# Fitting a helical minibinder to a phage tail tube protein

One leucine on a strand of the phage tail tube protein from Oceanithermus sp. offers a binder two kinds of contact: a greasy side chain and a backbone available for hydrogen bonding. Around it lie loops, further strands and several aspartates.

Target sequence: MAVKADGNTKLEISTDLGTTWQAVPQPENLSFKGPLGTIDIRHLDSTALERIADLADASYDYTGYFVPGNATLAALRSANRQGTLIKVRLTGGDATNTETFTADALVTDYNLSAAAGGLQELSCTFSVSGAVT

Starting binder, 71 residues in three helices: SLREEQYRLLRELPPEEERRLLERMYRLESRLLKKVQKMEESESRRQKIRNIRNRMREIERALREVRKKES

Here is the predicted structure of the unmutated complex.
């Protein structure tokens, strides 16, 4: 069974070194930047996950609509302001074979901007290092 | 604060794991420092550099403490 149509990459963070995990609200855009360029990772399949797992010293760019009161977005803001290390976890694959990739990261940018219709757009950058496990 | 709690959690790890994470933190801070140093000069840039360097100093202190545990 192909699962590209469900295409939902689960993006999670942990602020307690992997003991508990929080889901980041579904992104409008999610991309991975590495030495060989940018990959759209909103809809990861097993091949994309393998490419990400092999890269070191890269970044993820997240964009999405700001959800007021969301605890995970507040945790991202705090991690950016305090410069704390977080763990970032991507879960993807198909319905039969899920794969999870975890990396250590800093949140290097946390930016709110106005969008049309009175909405706010949030952009975050996760600077990641080391092999994904 | 989140940083204070993070250092408490790190100290509870086995020394090898603590050292590995601290070294990774330092590498990430070094990468951020290089990026910020390339920005146009401003008070904001200077404050970011000071903050990064302060965090790197904290990591260095924690690494020295880990070495004591390993000896």
């Amino acid at each position: 069974m192909a699962v590209k149509a469900d295409g939902n990459t689960k993006l999670e963070i942990s602020t307690d070194l992997g003991t508990t995990w929080q889901a980041v609200p579904q992104p409008e855009n999610l991309s991975f930047k590495g030495p060989l360029g940018t990959i759209d990772i909103r809809h990861l399949d097993s091949t994309a996950l393998e490419r990400i797992a092999d890269l070191a010293d890269a970044s993820y760019d997240y964009t999405g609509y700001f959800v007021p009161g969301n605890a995970t977005l507040a945790a991202l803001r705090s991690a950016n302001r305090q410069g704390t290390l977080i763990k970032v976890r991507l879960t993807g694959g198909d319905a039969t074979n899920t794969e999870t990739f975890t990396a250590d990261a800093l949140v290097t940018d946390y930016n709110l901007s106005a969008a049309a219709g009175g909405l706010q757009e949030l952009s975050c950058t996760f600077s990641v290092s080391g092999a994904v496990t | 604060s989140l940083r204070e709690e993070q250092y408490r959690l790190l100290r509870e790890l086995p020394p090898e794991e603590e050292r590995r994470l601290l070294e990774r933190m330092y590498r990430l801070e070094s990468r951020l420092l290089k990026k910020v140093q390339k920005m146009e000069e401003s008070e904001s840039r200077r404050q970011k550099i000071r903050n990064i360097r302060n965090r790197m100093r904290e990591i260095e202190r924690a690494l020295r403490e880990v070495r004591k545990k390993e000896s």

All structures and binding outcomes here come from computation, and none has been measured. Each mutant is compared with the parent sequence, the best design so far. Replacements are always in the binder, and the residues they contact are always the target's.

## Mutant 1

Problem: Binder Leu13 grazes target Leu17, and Arg27 grazes Ser129. What do L13T and R27S do?

Solution: The score is essentially unchanged, and the parent sequence stays. Thr13 still brushes Leu17, while Ser27 has no lasting contact, so both positions seem peripheral here.

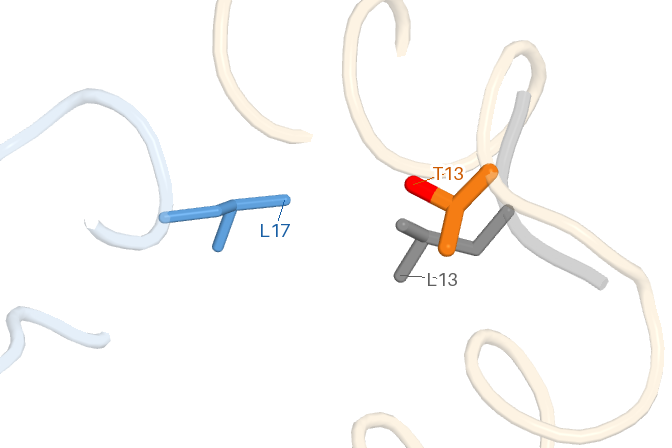
L13T beside target Leu17, with the old side chain gray, the new one orange and the target's residues blue. These views use one predicted model apiece and draw its polar contacts as dashes; the text counts only contacts that most of the models share.

## Mutant 2

Problem: On binder helix 2, Leu28 lies against target Ala105, Leu106, Ser127, Val128 and Ser129, and Leu32 meets Thr108. How do L28V and L32F fare?

Solution: They bring a large predicted loss, with no reliable placement of the binder. Valine may be too short to reach across these strands, or phenylalanine too bulky beside Thr108.

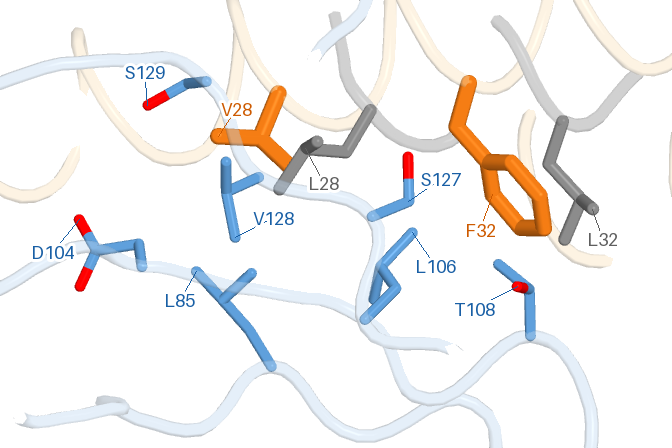
L28V and L32F near target Leu106, Thr108 and Val128.

## Mutant 3

Problem: Binder Leu2 touches Ser78, Ala79 and Thr84, and its backbone hydrogen-bonds to Gln82. Leu21 skims Leu85, Lys87 and Asp104, while Arg24 touches Ser129 and salt-bridges Asp104. What follows from L2E, L21N and R24Q?

Solution: The mutant is inferior by the score, and its position on the target is uncertain. Losing two hydrophobic side chains and a positive charge could each contribute.

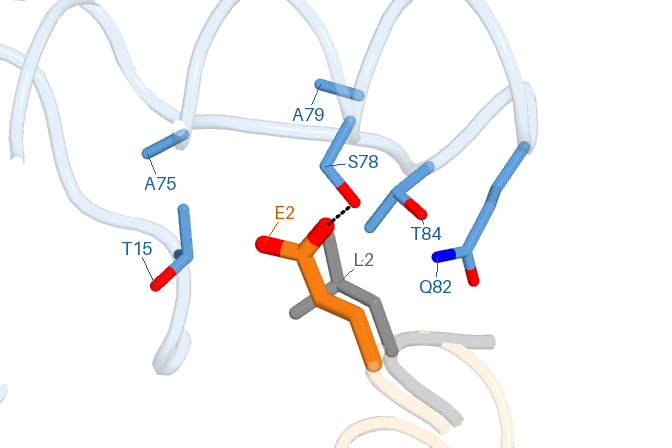
L2E among target Ser78, Ala79, Gln82 and Thr84.

## Mutant 4

Problem: Leu10 on binder helix 1 rests on target Leu17, and Arg20 on helix 2 has no stable partner. Do L10I and R20K matter?

Solution: The modelled interface improves, and this becomes the parent sequence. Ile10 only grazes Leu17 and Lys20 stays free, but binder Leu21 now settles on Leu17 and Leu85. Binder Leu2 shifts from Thr84 to Gln82, and Arg3 loses its Thr84 packing and backbone bond to Gln82. Better seating of Leu21 may explain the gain, though neither replacement can be credited alone.

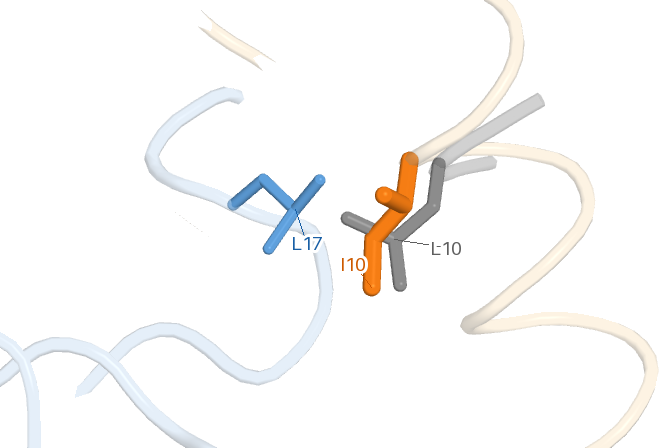
L10I next to target Leu17.

## Mutant 5

Problem: Binder Arg24 pairs with Asp104, Leu28 covers the strands around Leu106, and Leu32 meets Thr108. What happens with R24I, L28V and L32A?

Solution: The modelled interface deteriorates sharply, leaving no dependable arrangement. Shortening three side chains on one face of helix 2 probably removes too much packing.

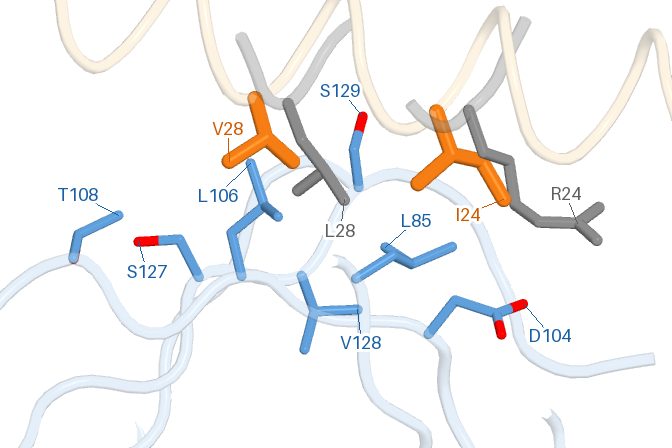
L28V and R24I with target Asp104, Leu106 and Ser129.

## Mutant 6

Problem: Binder Arg24 touches Ser129 and salt-bridges Asp104, but also lies near the target's positive Lys87. Ile52 on helix 3 has no regular target contact. What is the effect of R24T and I52A?

Solution: The result is a predicted gain, and both replacements carry forward. Thr24 sits against Asp104, and Ala52 remains off the interface. Relief of repulsion from Lys87 may outweigh the lost salt bridge, although an indirect effect of Ala52 is possible.

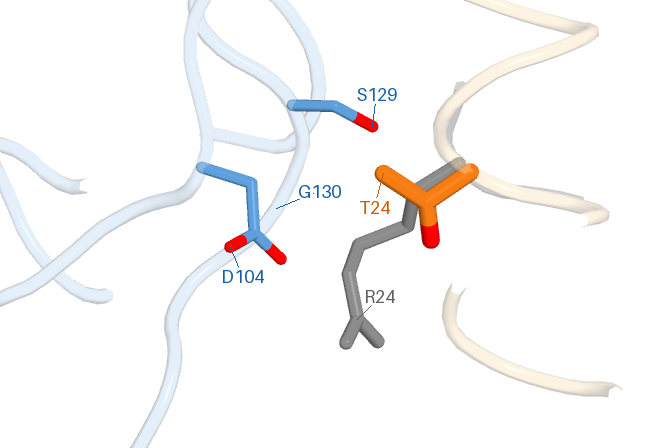
R24T beside target Asp104 and Ser129.

## Mutant 7

Problem: On helix 1, binder Gln6 lies against Thr84 and Leu85 and hydrogen-bonds to the Leu85 backbone. Leu9 covers Asp16 and Leu17. How do Q6L and L9Q compare?

Solution: This mutant is far inferior by the score and cannot be placed with confidence. A leucine side chain cannot supply the hydrogen bond, and glutamine probably suits greasy Leu17 less well.

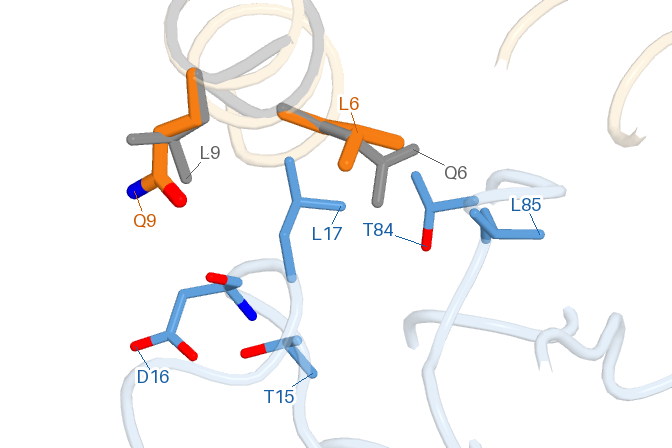
Q6L and L9Q laid onto the parent's pose, near target Asp16, Leu17 and Leu85.

## Mutant 8

Problem: Binder Leu28 spans Ala105, Leu106, Val128 and Ser129, while Glu29 leans on Leu106. What comes of L28M and E29R?

Solution: A large predicted loss follows, with no trustworthy geometry to inspect. Flexible methionine may fit the strands less snugly than branched leucine, or the charge reversal may disturb its surroundings.

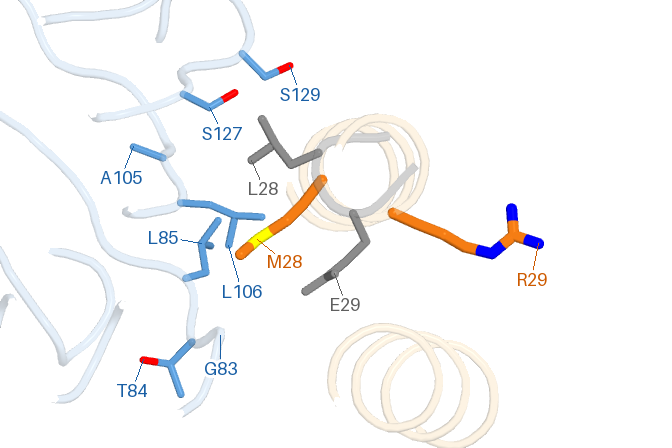
L28M and E29R laid onto the parent's pose, near target Gly83, Leu106 and Ser129.

## Mutant 9

Problem: Binder Arg3 now only brushes Gln82 and Thr84, while Gln6 bonds to the Leu85 backbone. Where do R3V and Q6R lead?

Solution: The modelled interface deteriorates greatly, and no clear docking emerges. Arginine may be too long for glutamine's place, and valine is a poor helix former.

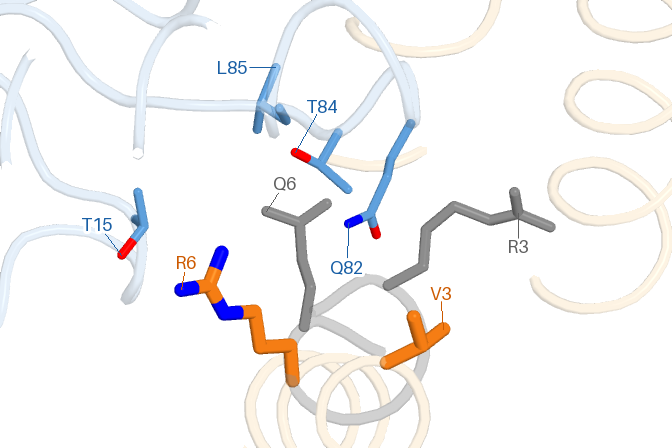
Q6R and R3V laid onto the parent's pose, near target Gln82, Thr84 and Leu85.

## Mutant 10

Problem: Binder Ile10 skims Leu17, and Leu21 rests on Leu17 and Leu85. What do I10W and L21K change?

Solution: The predicted loss is large. Trp10 reaches both target leucines and Met25 gains Thr84, but Lys21 lands near target Lys87, and binder Leu9, Leu28 and Arg55 lose contacts. Charge repulsion, displacement by the bulky ring, or both may be responsible.

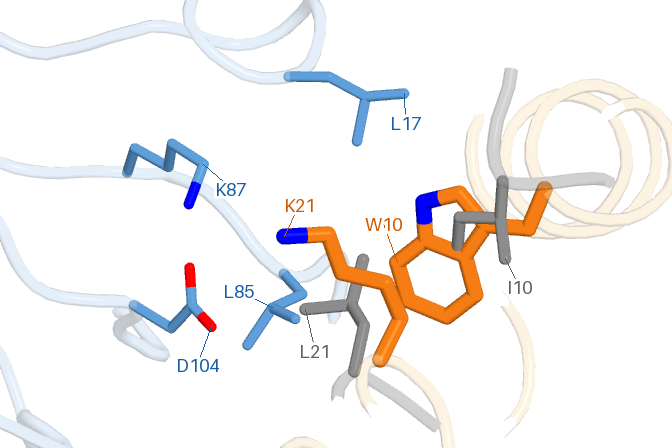
L21K and I10W with target Leu17, Leu85 and Lys87.

## Mutant 11

Problem: Binder Gln6 engages Thr84 and Leu85, and Leu9 covers Asp16 and Leu17. How does the design respond to Q6H and L9A?

Solution: By the score it is far inferior. His6 preserves glutamine's contacts, including the hydrogen bond, and binder Arg3 regains its backbone bond to Gln82. Ala9, however, scarcely reaches Leu17. That suggests lost packing at position 9 is costly, although histidine is not cleared.

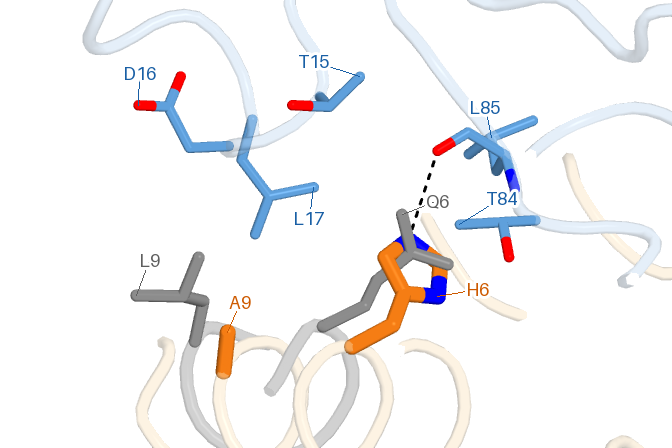
Q6H and L9A near target Asp16, Leu17, Thr84 and Leu85.

## Mutant 12

Problem: Binder Arg3 grazes Gln82 and Thr84, Glu29 leans on Leu106, and Lys68 has no steady partner. What results from R3N, E29Q and K68A?

Solution: The mutant is superior by the score and becomes the parent sequence. Asn3 hydrogen-bonds with Gln82 and Thr84. Gln29 keeps Leu106 and bonds to the Gly83 backbone, while Ala68 stays free. Binder Leu32 also gains Leu106, and Lys35 bonds to Thr108. Neutral amides, which both donate and accept hydrogen bonds, plausibly suit this target loop, but the three effects cannot be separated.

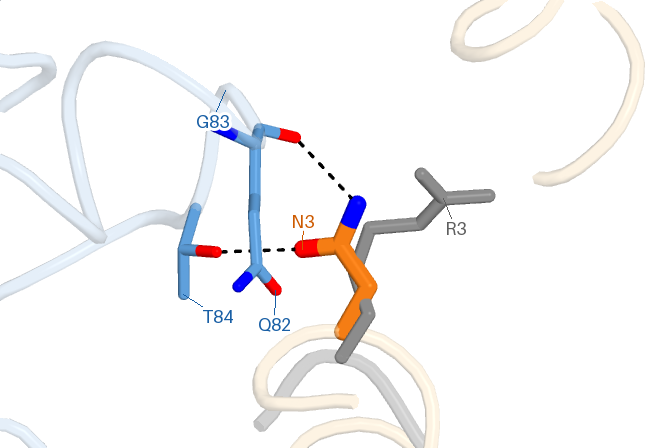
R3N beside target Gln82, Gly83 and Thr84.

## Mutant 13

Problem: Binder Leu2 contacts Gln82 and Thr84, and Gln29 contacts Gly83 and Leu106. Arg31 salt-bridges Asp57 and bonds to the backbones of Ala56 and Val128. What about L2F, Q29M and R31Y?

Solution: Together they cause a large predicted loss and leave the binder's placement unresolved. Methionine lacks the amide and tyrosine the charge, so lost polar contacts are a likely cause, perhaps alongside crowding by Phe2.

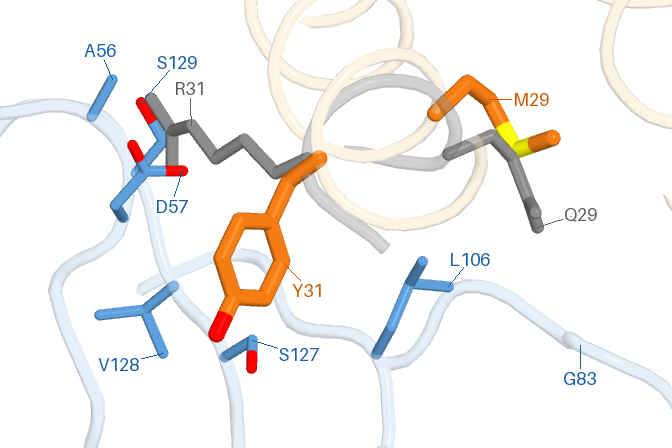
R31Y and Q29M with target Asp57, Gly83, Leu106 and Val128.

## Mutant 14

Problem: Binder Leu21 touches Leu17, while Glu41 sits in a loop without lasting target contact. Do L21I and E41D shift the prediction?

Solution: The score is about level, so the parent sequence is retained. Ile21 still meets Leu17, and Asp41 stays free. Binder Leu2 gains Thr15, Ser78 and Ala79, while Lys35 loses its Thr108 bond. Position 21 apparently tolerates a similar hydrophobic side chain.

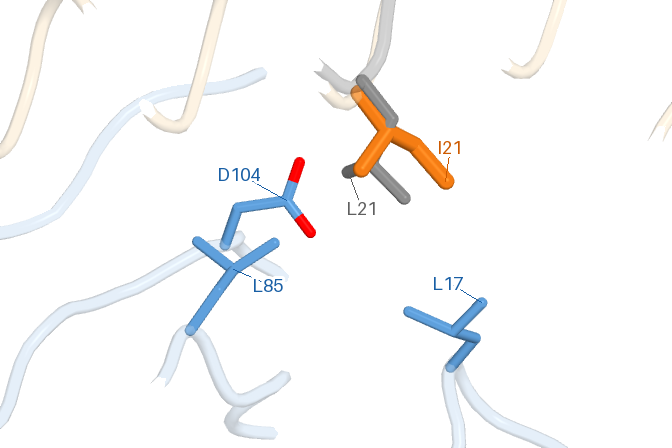
L21I near target Leu17, Leu85 and Asp104.

## Mutant 15

Problem: Binder Met25 rests on Leu85, and Leu28 covers Asp104 through Leu106, plus Val128 and Ser129. How do M25W and L28H perform?

Solution: The modelled interface deteriorates severely, with no convincing fit. Tryptophan may crowd Leu85, and polar histidine may be a poor match for the surface that leucine covers.

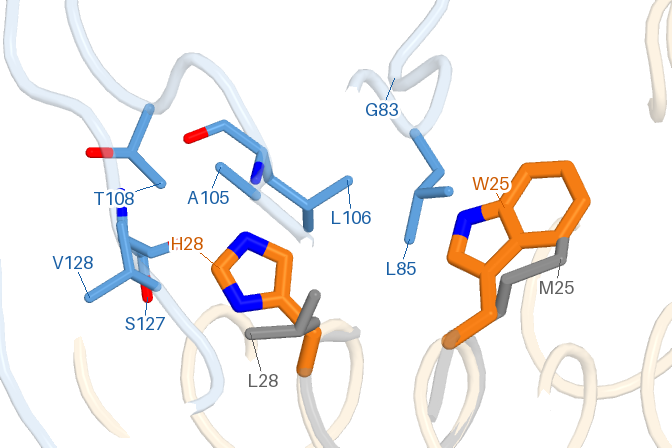
L28H and M25W laid onto the parent's pose, near target Leu85, Leu106 and Val128.

## Mutant 16

Problem: Binder Leu13 brushes Leu17, and Arg55 reaches from helix 3 to Gly83. What do L13M and R55D bring?

Solution: They bring a large predicted loss. Met13 still brushes Leu17, but Asp55 loses hold of the target. Binder Ser1 gains bonds to Gln82 and Gly83, while Glu5 approaches the like-charged target Asp16. Losing arginine may let the binder shift unfavorably, though that replacement is not tested alone.

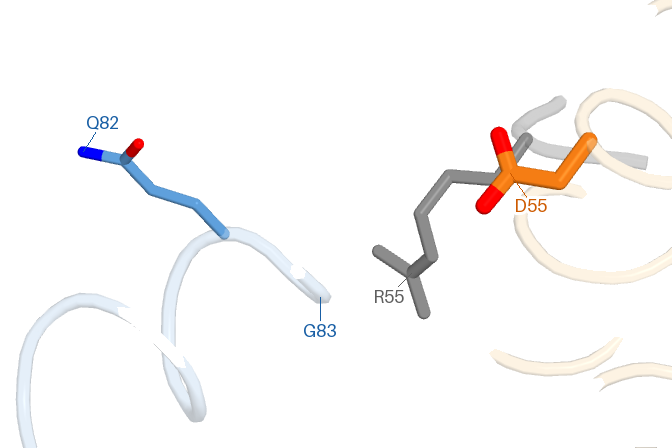
R55D near target Gln82 and Gly83.

## The resulting design

Mutant 12 is the overall best, far superior to the start by the score and with a confidently predicted interface. It carries R3N, L10I, R20K, R24T, E29Q, I52A and K68A.

Final sequence: SLNEEQYRLIRELPPEEERKLLETMYRLQSRLLKKVQKMEESESRRQKIRNARNRMREIERALREVRAKES

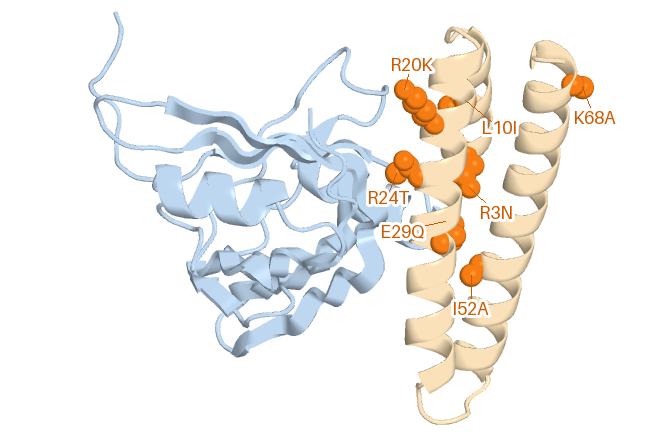
The whole final complex, with the target pale blue, the binder pale orange and side chains that differ from the start as orange spheres.

## What this target wants

The predictions favor moderately sized hydrophobic side chains on binder helix 2: Leu28 across the strands, Leu32 on Leu106 and Thr108, Met25 on Leu85, and leucine or isoleucine at position 21 against Leu17. On helix 1, Leu2 and Leu9 extend the packing to the target's loops.

Around that core, they favor amides at binder positions 3, 6 and 29, which hydrogen-bond to target Gln82 through Leu85. They also favor a small neutral residue at 24, Arg31 opposite Asp57, and Arg55 against Gly83.

Because every mutant combines replacements, these preferences are inferences. With that caution, the predictions argue against replacing binder Leu28 or Gln6, making position 9 small or polar, adding bulky aromatics at the interface, putting an acid at 55, or placing positive charge near target Lys87.